Engineer: Here are the two chains we start from, the target first and then the nanobody.
Target, FMN reductase (NADH) NtaB: MTSPIAAAPFDPQAFKAVMRKIAGTVTVIATASATGLHGMTATAMCSVSAEPPMVLIVVNRSARTHLHIDTKKAFTVSILGEDQLDVANLFAGKDDHPFAQVAHRLLADGCPVIEGAAAHVHCMVESQLDAGTHTIFVGRVLDADASAALPLLYQDARYGRLAGD
Starting nanobody: EVQLVESGGGLVQAGGFLRLSCELRGSNVDDYFIAWFRQAPGKEREFVAGMDGNGNYLEFVKGRFTISRDNAKSTVYLQMSSLKPEDTAIYFCARLDWFLSLGDPDEYDYWGRGTQVTVSS

Structure prediction before any mutation:
Amino acid sequence: MTSPIAAAPFDPQAFKAVMRKIAGTVTVIATASATGLHGMTATAMCSVSAEPPMVLIVVNRSARTHLHIDTKKAFTVSILGEDQLDVANLFAGKDDHPFAQVAHRLLADGCPVIEGAAAHVHCMVESQLDAGTHTIFVGRVLDADASAALPLLYQDARYGRLAGD
Amino acid sequence: EVQLVESGGGLVQAGGFLRLSCELRGSNVDDYFIAWFRQAPGKEREFVAGMDGNGNYLEFVKGRFTISRDNAKSTVYLQMSSLKPEDTAIYFCARLDWFLSLGDPDEYDYWGRGTQVTVSS
């Protein structure tokens, strides 16, 4: 690219305007440690590959959940159902025991999945890369399932749901 | 320019109540996700409550804090009841366009200066 970016500083508000257009699926990214279960509300999930099945997540290095994913090298992503806004808000906070307040089940390695979710994936961390203030964790999918529930979306500063045909 | 102005903090005895206000200047309260965070001495800022552009919200702090808004006044409120000494903190309001992680303070682009809440035992 030959654009003179240095001559015309990029407007941060233009970037944010673009990001508002992207509809995100609201998830809980979760893991386990010797001290318990950890999770955070996020939209920072992306598909990577089908063969092998891989996803990525993007987690701030300062978040408590980051430390535990980095230590355990495993995580789940629970794609919240459209009626699970209360779960999304619960995992935005700093409550030490949010899983005591939400129905969940534990997988073989102790990682939790949120009950009632539209879908989940369970991953081992295959690789990771630091980018700015965040780590991209690339996960190899060990297990996945989907339900009839429709996903909770977030777009243009609003929670929402997918419109039907 | 966008400004967030908190008010309503003060000294209150345990079991009391306060209502914090966050007036948004330079933007509409219903165009953004607006959140309250708090920061106790020596601790990180933590998410307390939030409301999206459609007015979706959830009651926080085990049923003691409620978020609401008045669009005509461009103001978001945090109603705090049954206050405890551990609620002592500086309370901030913040504005969010989009998020990778909802509870991450680094993703909020505008912050108020904060209002002190002190709960005496």
Where do they meet?

Analyst: Residues are numbered straight along each chain, not by an antibody scheme. The nanobody covers a patch built from two target helix stretches (Gln13 to Arg20 and Leu85 to Ala92), strand residues such as Thr41, Ala42, Asn60 and Tyr154, and loops around Thr43, Lys94 and Ala157. The patch mixes basic side chains (Lys16, Arg20, Lys94, Arg158) with small and greasy ones. CDR3 does most of the work, CDR1 and CDR2 sit near Arg158 and Tyr159, and framework residues Glu44, Glu46 and Phe47 reach Lys94 and its neighbours. These are all in silico predictions: a model supplies the structures and judges the binding, and nothing here is measured.

Engineer: The first swap is S101N in CDR3. What does Ser101 do beforehand?

Analyst: Little: it only grazes the target's Met40, Thr41 and Ala42. The swap is predicted to impair binding, so the starting design stays. Asn101 does gain hydrogen bonds to the backbone of target Val58 and Asn60, and it rests on Met40. Elsewhere, though, binder Asp97 loses its salt bridge with target Arg20, and Asp106 loses its hydrogen bond to Asn60. The new polar contacts probably don't repay those losses.

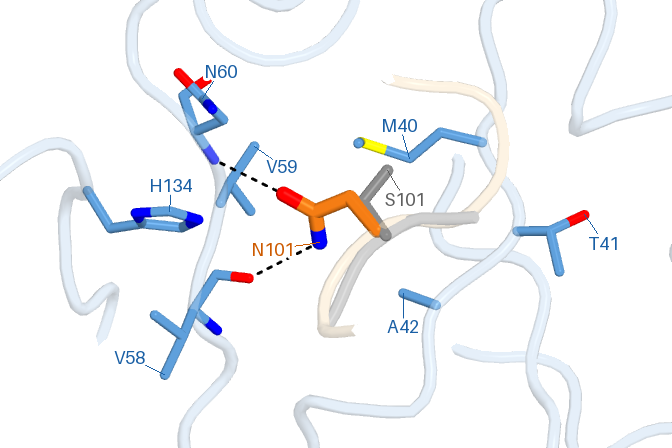
S101N beside target residues Met40, Thr41, Ala42, Val58, Val59, Asn60 and His134, with the old side chain gray, the new one orange and the target blue. In every panel, a dashed line is a polar contact in that particular model; the description keeps to bonds found in a majority of the models.

Engineer: Next is G103P, also in CDR3, where Gly103 lies close to target Ala92 without much contact. How does proline fare?

Analyst: It is predicted to impair binding badly, and the best design so far is unchanged. The model settles on no reliable pose, so there are no new contacts to read. Proline is far more rigid than glycine, and the loop may not tolerate that here.

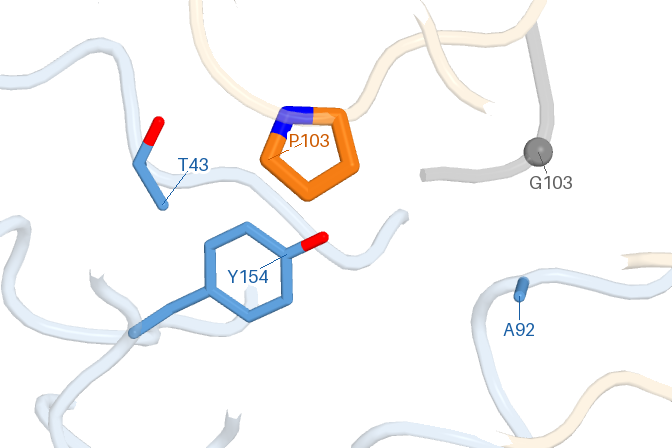
G103P laid onto the earlier design's pose, near target residues Thr43, Ala92 and Tyr154.

Engineer: The following round pairs G53W in CDR2 with S101I in CDR3. What is at stake?

Analyst: Gly53 shares a backbone-to-backbone hydrogen bond with target Ala157, while Ser101 still only brushes Met40, Thr41 and Ala42. Together the swaps are predicted to be strongly harmful to binding, and neither is kept. Again no trustworthy pose emerges. Tryptophan's bulk at a position that sits so close to the target is a plausible problem, but the pair can't be separated.

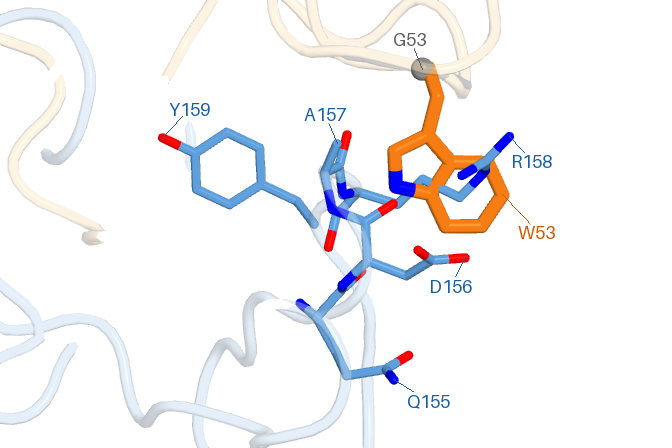
G53W laid onto the earlier design's pose, near target residues Gln155, Asp156, Ala157, Arg158 and Tyr159.

Engineer: What about E107S? Glu107 is in CDR3, at the edge of target His134.

Analyst: A large predicted loss of binding, so Glu107 stays. The model is unsure where the variant sits, and the slight contact Glu107 had with His134 doesn't explain so big a drop.

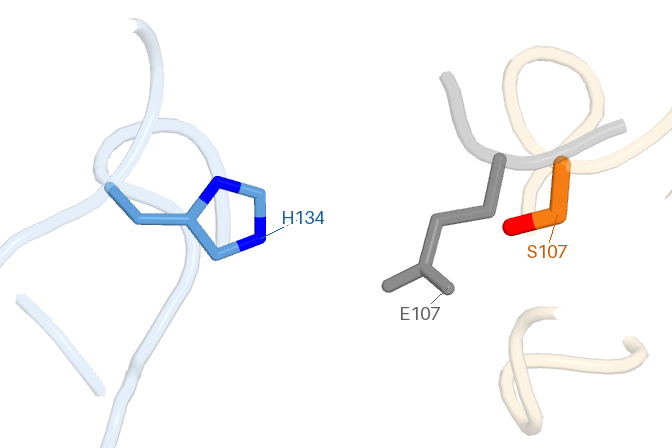
E107S beside target residue His134.

Engineer: Then F99E. What does Phe99 hold?

Analyst: It is a central CDR3 contact: its ring lies against target Ala42, Thr43 and Tyr154, and its backbone hydrogen-bonds to Thr43. Glutamate there is predicted to impair binding severely, and the best design so far stands. No dependable pose is found. The likely reason is that a charged side chain suits this largely greasy pocket poorly.

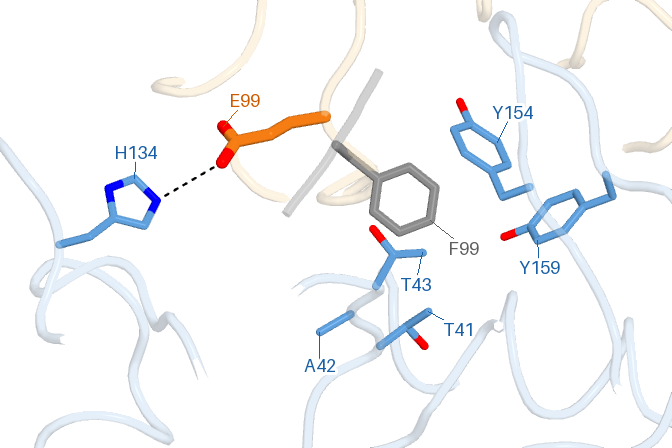
F99E beside target residues Thr41, Ala42, Thr43, His134, Tyr154 and Tyr159.

Engineer: Now two aspartates become serine at once, D30S in CDR1 and D106S in CDR3. What do they contact?

Analyst: Asp30 uses its backbone to hydrogen-bond target Arg158, and Asp106 hydrogen-bonds target Asn60. The double swap is predicted to impair binding and isn't carried forward. Both serines keep those hydrogen bonds, so the direct contacts don't account for the result. What disappears is the salt bridge between binder Asp97 and target Arg20, which may be the cost. Neither swap can be blamed alone.

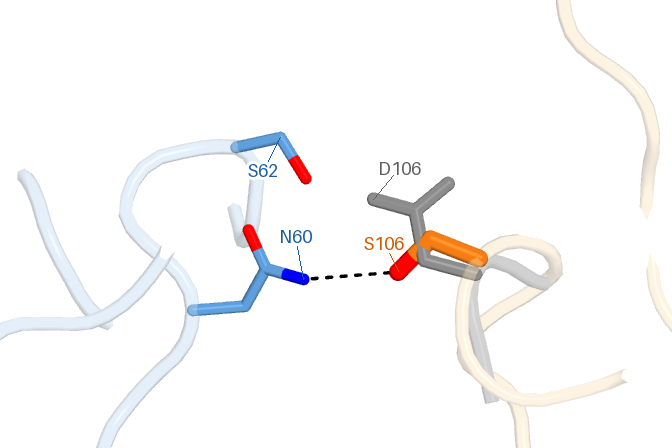
D106S beside target residues Asn60 and Ser62.

Engineer: Next, F33Y in CDR1. Phe33 packs against target Tyr159. Does one added hydroxyl matter?

Analyst: It is predicted to improve binding, and F33Y becomes part of the best design so far. Tyr33 keeps the packing on Tyr159 and adds a hydrogen bond to target Asn89. The simplest reading is that the ring is preserved while a polar group finds a polar partner.

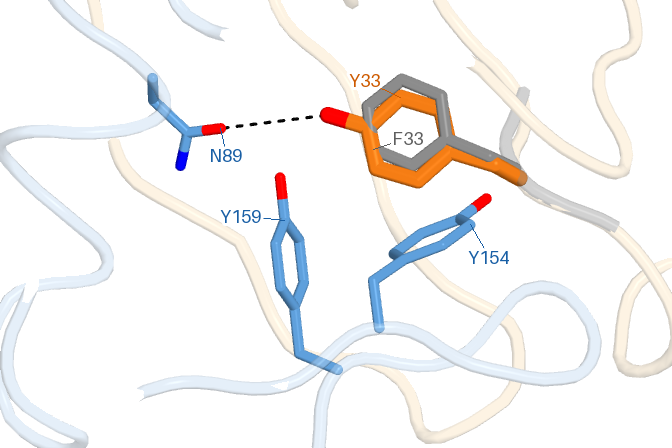
F33Y beside target residues Asn89, Tyr154 and Tyr159.

Engineer: With Tyr33 in place, the next round combines S101W and D104N, both in CDR3. What do the old residues do?

Analyst: Ser101 has only light contact with Met40, Thr41 and Ala42, whereas Asp104 hydrogen-bonds target Asn60. The pair is predicted to impair binding, so both originals remain. Trp101 covers Met40, Asn60 and Ala63, but Asn104 loses the hydrogen bond and merely skims Asn60. That lost bond may outweigh the extra packing, though the two effects are tangled.

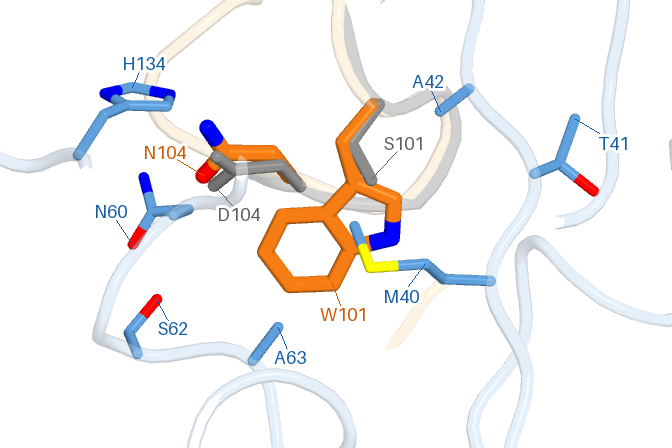
S101W and D104N beside target residues Met40, Thr41, Ala42, Asn60, Ser62, Ala63 and His134.

Engineer: And two tryptophans together, Y33W in CDR1 and Y57W in CDR2?

Analyst: Tyr33 packs on target Tyr159 and hydrogen-bonds Asn89; Tyr57 only touches the fringe of Leu85 and Asn89. The prediction is a steep loss of binding, and both tyrosines stay. No pose is reliable enough to interpret. Tryptophan is larger and lacks tyrosine's hydroxyl, which may hurt at position 33, but the round doesn't isolate either swap.

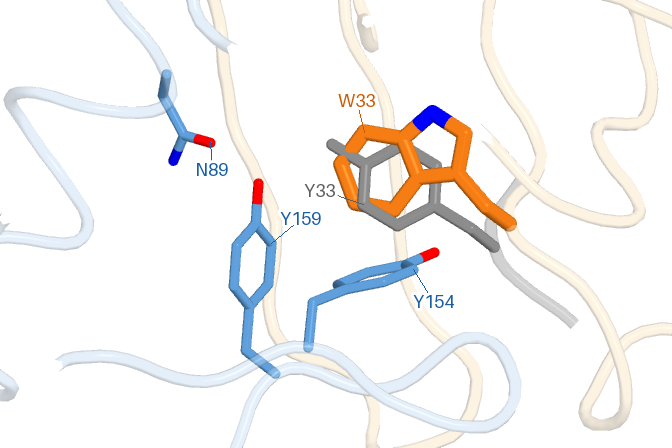
Y33W beside target residues Asn89, Tyr154 and Tyr159.

Engineer: L100F swaps one greasy side chain for another in CDR3. What is Leu100 doing?

Analyst: It pairs backbone to backbone with target Thr43 and packs on Ala44 and His134. Phenylalanine is predicted to impair binding heavily, so Leu100 is retained. Phe100 keeps only His134. The Thr43 pairing goes, along with Tyr33's hydrogen bond to Asn89 and binder Glu44's salt bridge with Lys94. The larger ring probably doesn't fit without shifting the binder.

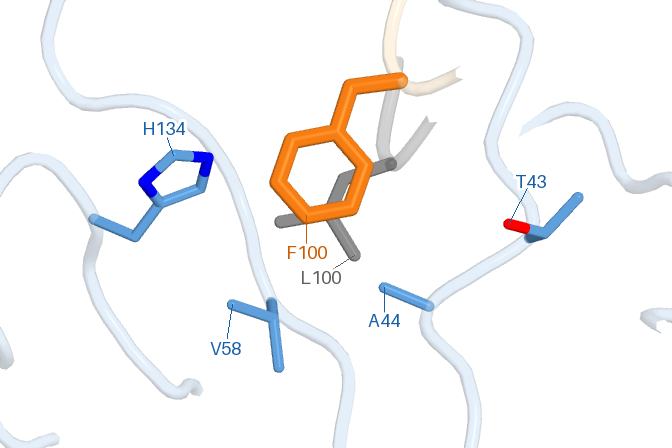
L100F beside target residues Thr43, Ala44, Val58 and His134.

Engineer: Then D52L in CDR2?

Analyst: Asp52 packs on target Arg158 and Tyr159, and its side chain hydrogen-bonds the backbone of Tyr159. Replacing it is predicted to be very damaging to binding, and the best design so far holds. The model gives no firm pose. Leucine can't make that hydrogen bond and brings no negative charge near Arg158, a likely reason for the drop.

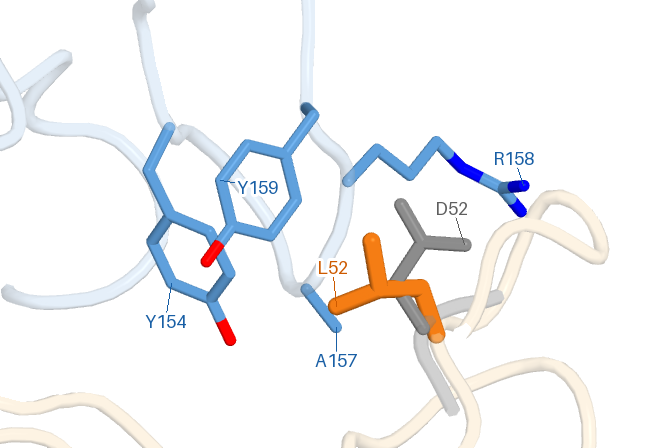
D52L beside target residues Tyr154, Ala157, Arg158 and Tyr159.

Engineer: D109N is a subtler change, nearly the same size. Asp109, in CDR3, lies against target Lys16. Is the charge needed?

Analyst: It seems so: the swap is predicted to impair binding by a wide margin, and Asp109 stays. Asn109 still packs on Lys16, and binder Tyr110 even gains a hydrogen bond to Gln13. But the negative charge facing Lys16 is gone, and Asp97 loses its salt bridge with Arg20. Weaker charge pairing with this basic helix is the probable cause.

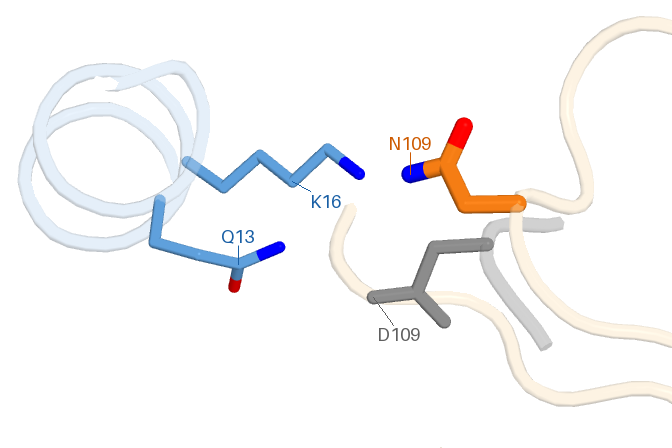
D109N beside target residues Gln13 and Lys16.

Engineer: Back to position 100, with L100E. Leu100 still pairs with Thr43 and packs on Ala44 and His134. Could a charge work there?

Analyst: It is predicted to impair binding, though less drastically than phenylalanine did, and leucine remains. Glu100 hydrogen-bonds target His134, yet the backbone pairing with Thr43 and the contact with Ala44 vanish, as does Tyr33's bond to Asn89. One new polar contact probably doesn't cover those losses.

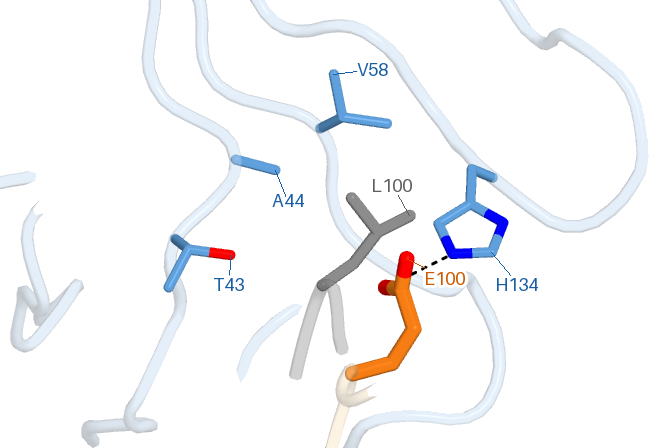
L100E beside target residues Thr43, Ala44, Val58 and His134.

Engineer: What if both neighbours change, F99H with L100Y?

Analyst: Phe99 packs on Ala42, Thr43 and Tyr154, and both residues bond to Thr43 through their backbones. The double swap is predicted to impair binding greatly, so neither is adopted. Tyr100 swings into broad contact, including Thr41, Ala42, Thr43 and Tyr154, with a hydrogen bond to Tyr159. His99 only nears His134. Both Thr43 backbone bonds are lost, as are Glu44's salt bridge and Glu46's packing on Lys94. More contact at one residue seemingly fails to offset a disturbed interface.

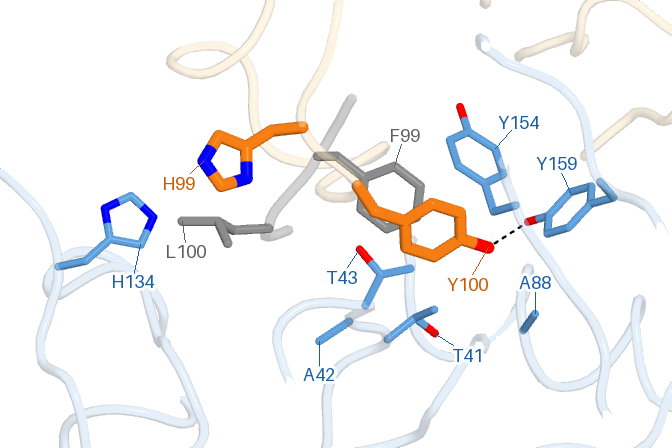
L100Y and F99H, with the old binder laid onto the new pose, near target residues Thr41, Ala42, Thr43, Ala88, His134, Tyr154 and Tyr159.

Engineer: The next pair is Y57S in CDR2 and D97E in CDR3. What do they replace?

Analyst: Tyr57 has faint contact with Leu85 and Asn89. Asp97 packs on target Lys16 and Arg20 and forms a salt bridge with Arg20. Together the swaps are predicted to improve binding, and both join the best design so far. Ser57 has no lasting contact; Glu97 still packs on Lys16 and Arg20. Keeping the negative charge there fits the result, but the contacts don't show where the gain comes from, nor which swap supplies it.

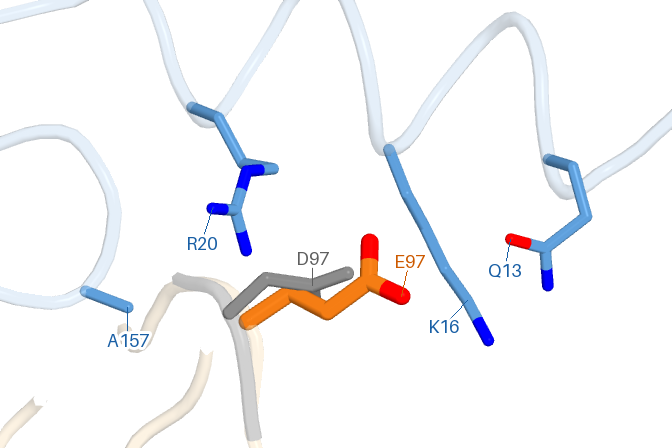
D97E beside target residues Gln13, Lys16, Arg20 and Ala157.

Engineer: And L102R, also in CDR3?

Analyst: Leu102 pairs backbone to backbone with target Thr41 and packs on Thr41 and Ala92. Arginine is predicted to impair binding profoundly, so leucine stays. No pose can be trusted. A long, charged side chain is probably a poor replacement for a greasy one beside Ala92.

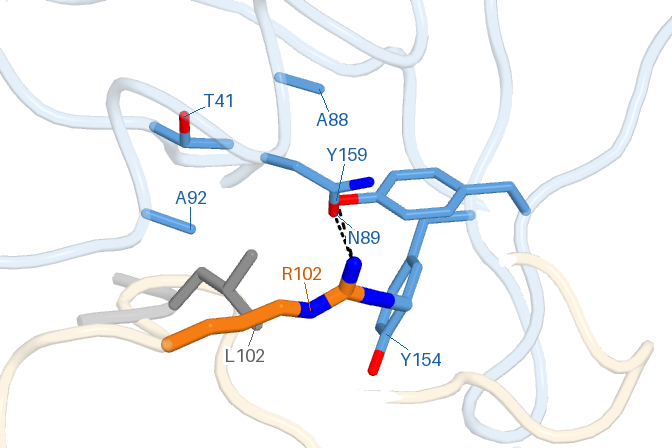
L102R beside target residues Thr41, Ala88, Asn89, Ala92, Tyr154 and Tyr159.

Engineer: Position 53 returns with G53A. Gly53 has that backbone bond to Ala157. Is there room for a methyl?

Analyst: Apparently: the swap is predicted to improve binding, and Ala53 enters the best design so far. The backbone bond to Ala157 survives, and the new side chain packs on Ala157 and Arg158. Binder Asn54 also regains a hydrogen bond to Arg158. A small greasy contact gained at no visible cost is the likely reason.

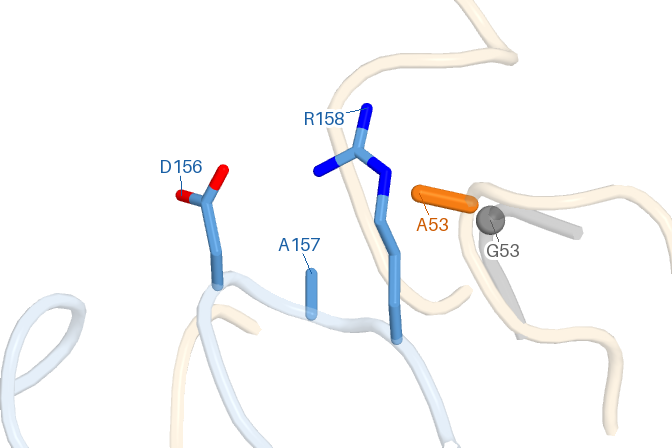
G53A beside target residues Asp156, Ala157 and Arg158.

Engineer: So where does that leave the design?

Analyst: That was the last round. The overall best carries F33Y, Y57S, D97E and G53A, and its predicted binding is far better than the start's.
Final nanobody: EVQLVESGGGLVQAGGFLRLSCELRGSNVDDYYIAWFRQAPGKEREFVAGMDANGNSLEFVKGRFTISRDNAKSTVYLQMSSLKPEDTAIYFCARLEWFLSLGDPDEYDYWGRGTQVTVSS

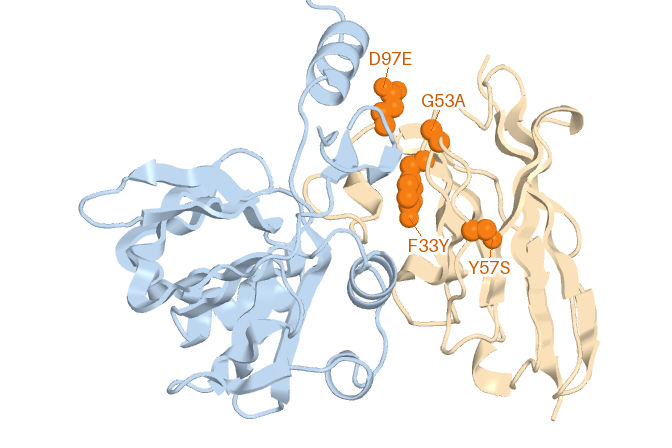
The whole final complex, with the target pale blue, the binder pale orange and the side chains that differ from the start as orange spheres.

Engineer: What does this target want from a binder?

Analyst: The predictions favor a CDR3 that keeps Phe99, Leu100 and Leu102 against Thr41 to Ala44, Ala92 and Tyr154. Every replacement tried at these three positions loses, including larger aromatics at 100, although F99H was tested only alongside L100Y.

Acidic side chains suit the basic patches: Asp109 at Lys16, Glu97 at Lys16 and Arg20, and Asp52 by Arg158 and Tyr159. Asp109 needs its charge, not just its shape. Asp104 looks worth keeping for Asn60, though its only test came with S101W.

At 53, small is favored: alanine beats glycine, while tryptophan fails in company with S101I. At 33, tyrosine beats phenylalanine, though its bond to Asn89 isn't evident in the final pose; tryptophan there fell together with Y57W. Keep Gly103 and Glu107 too, even if the reason for Glu107 is unclear. And avoid filling position 101 just to gain contacts: asparagine loses alone, and isoleucine and tryptophan lose in pairs. A new contact helps only if the rest of the interface stays in place.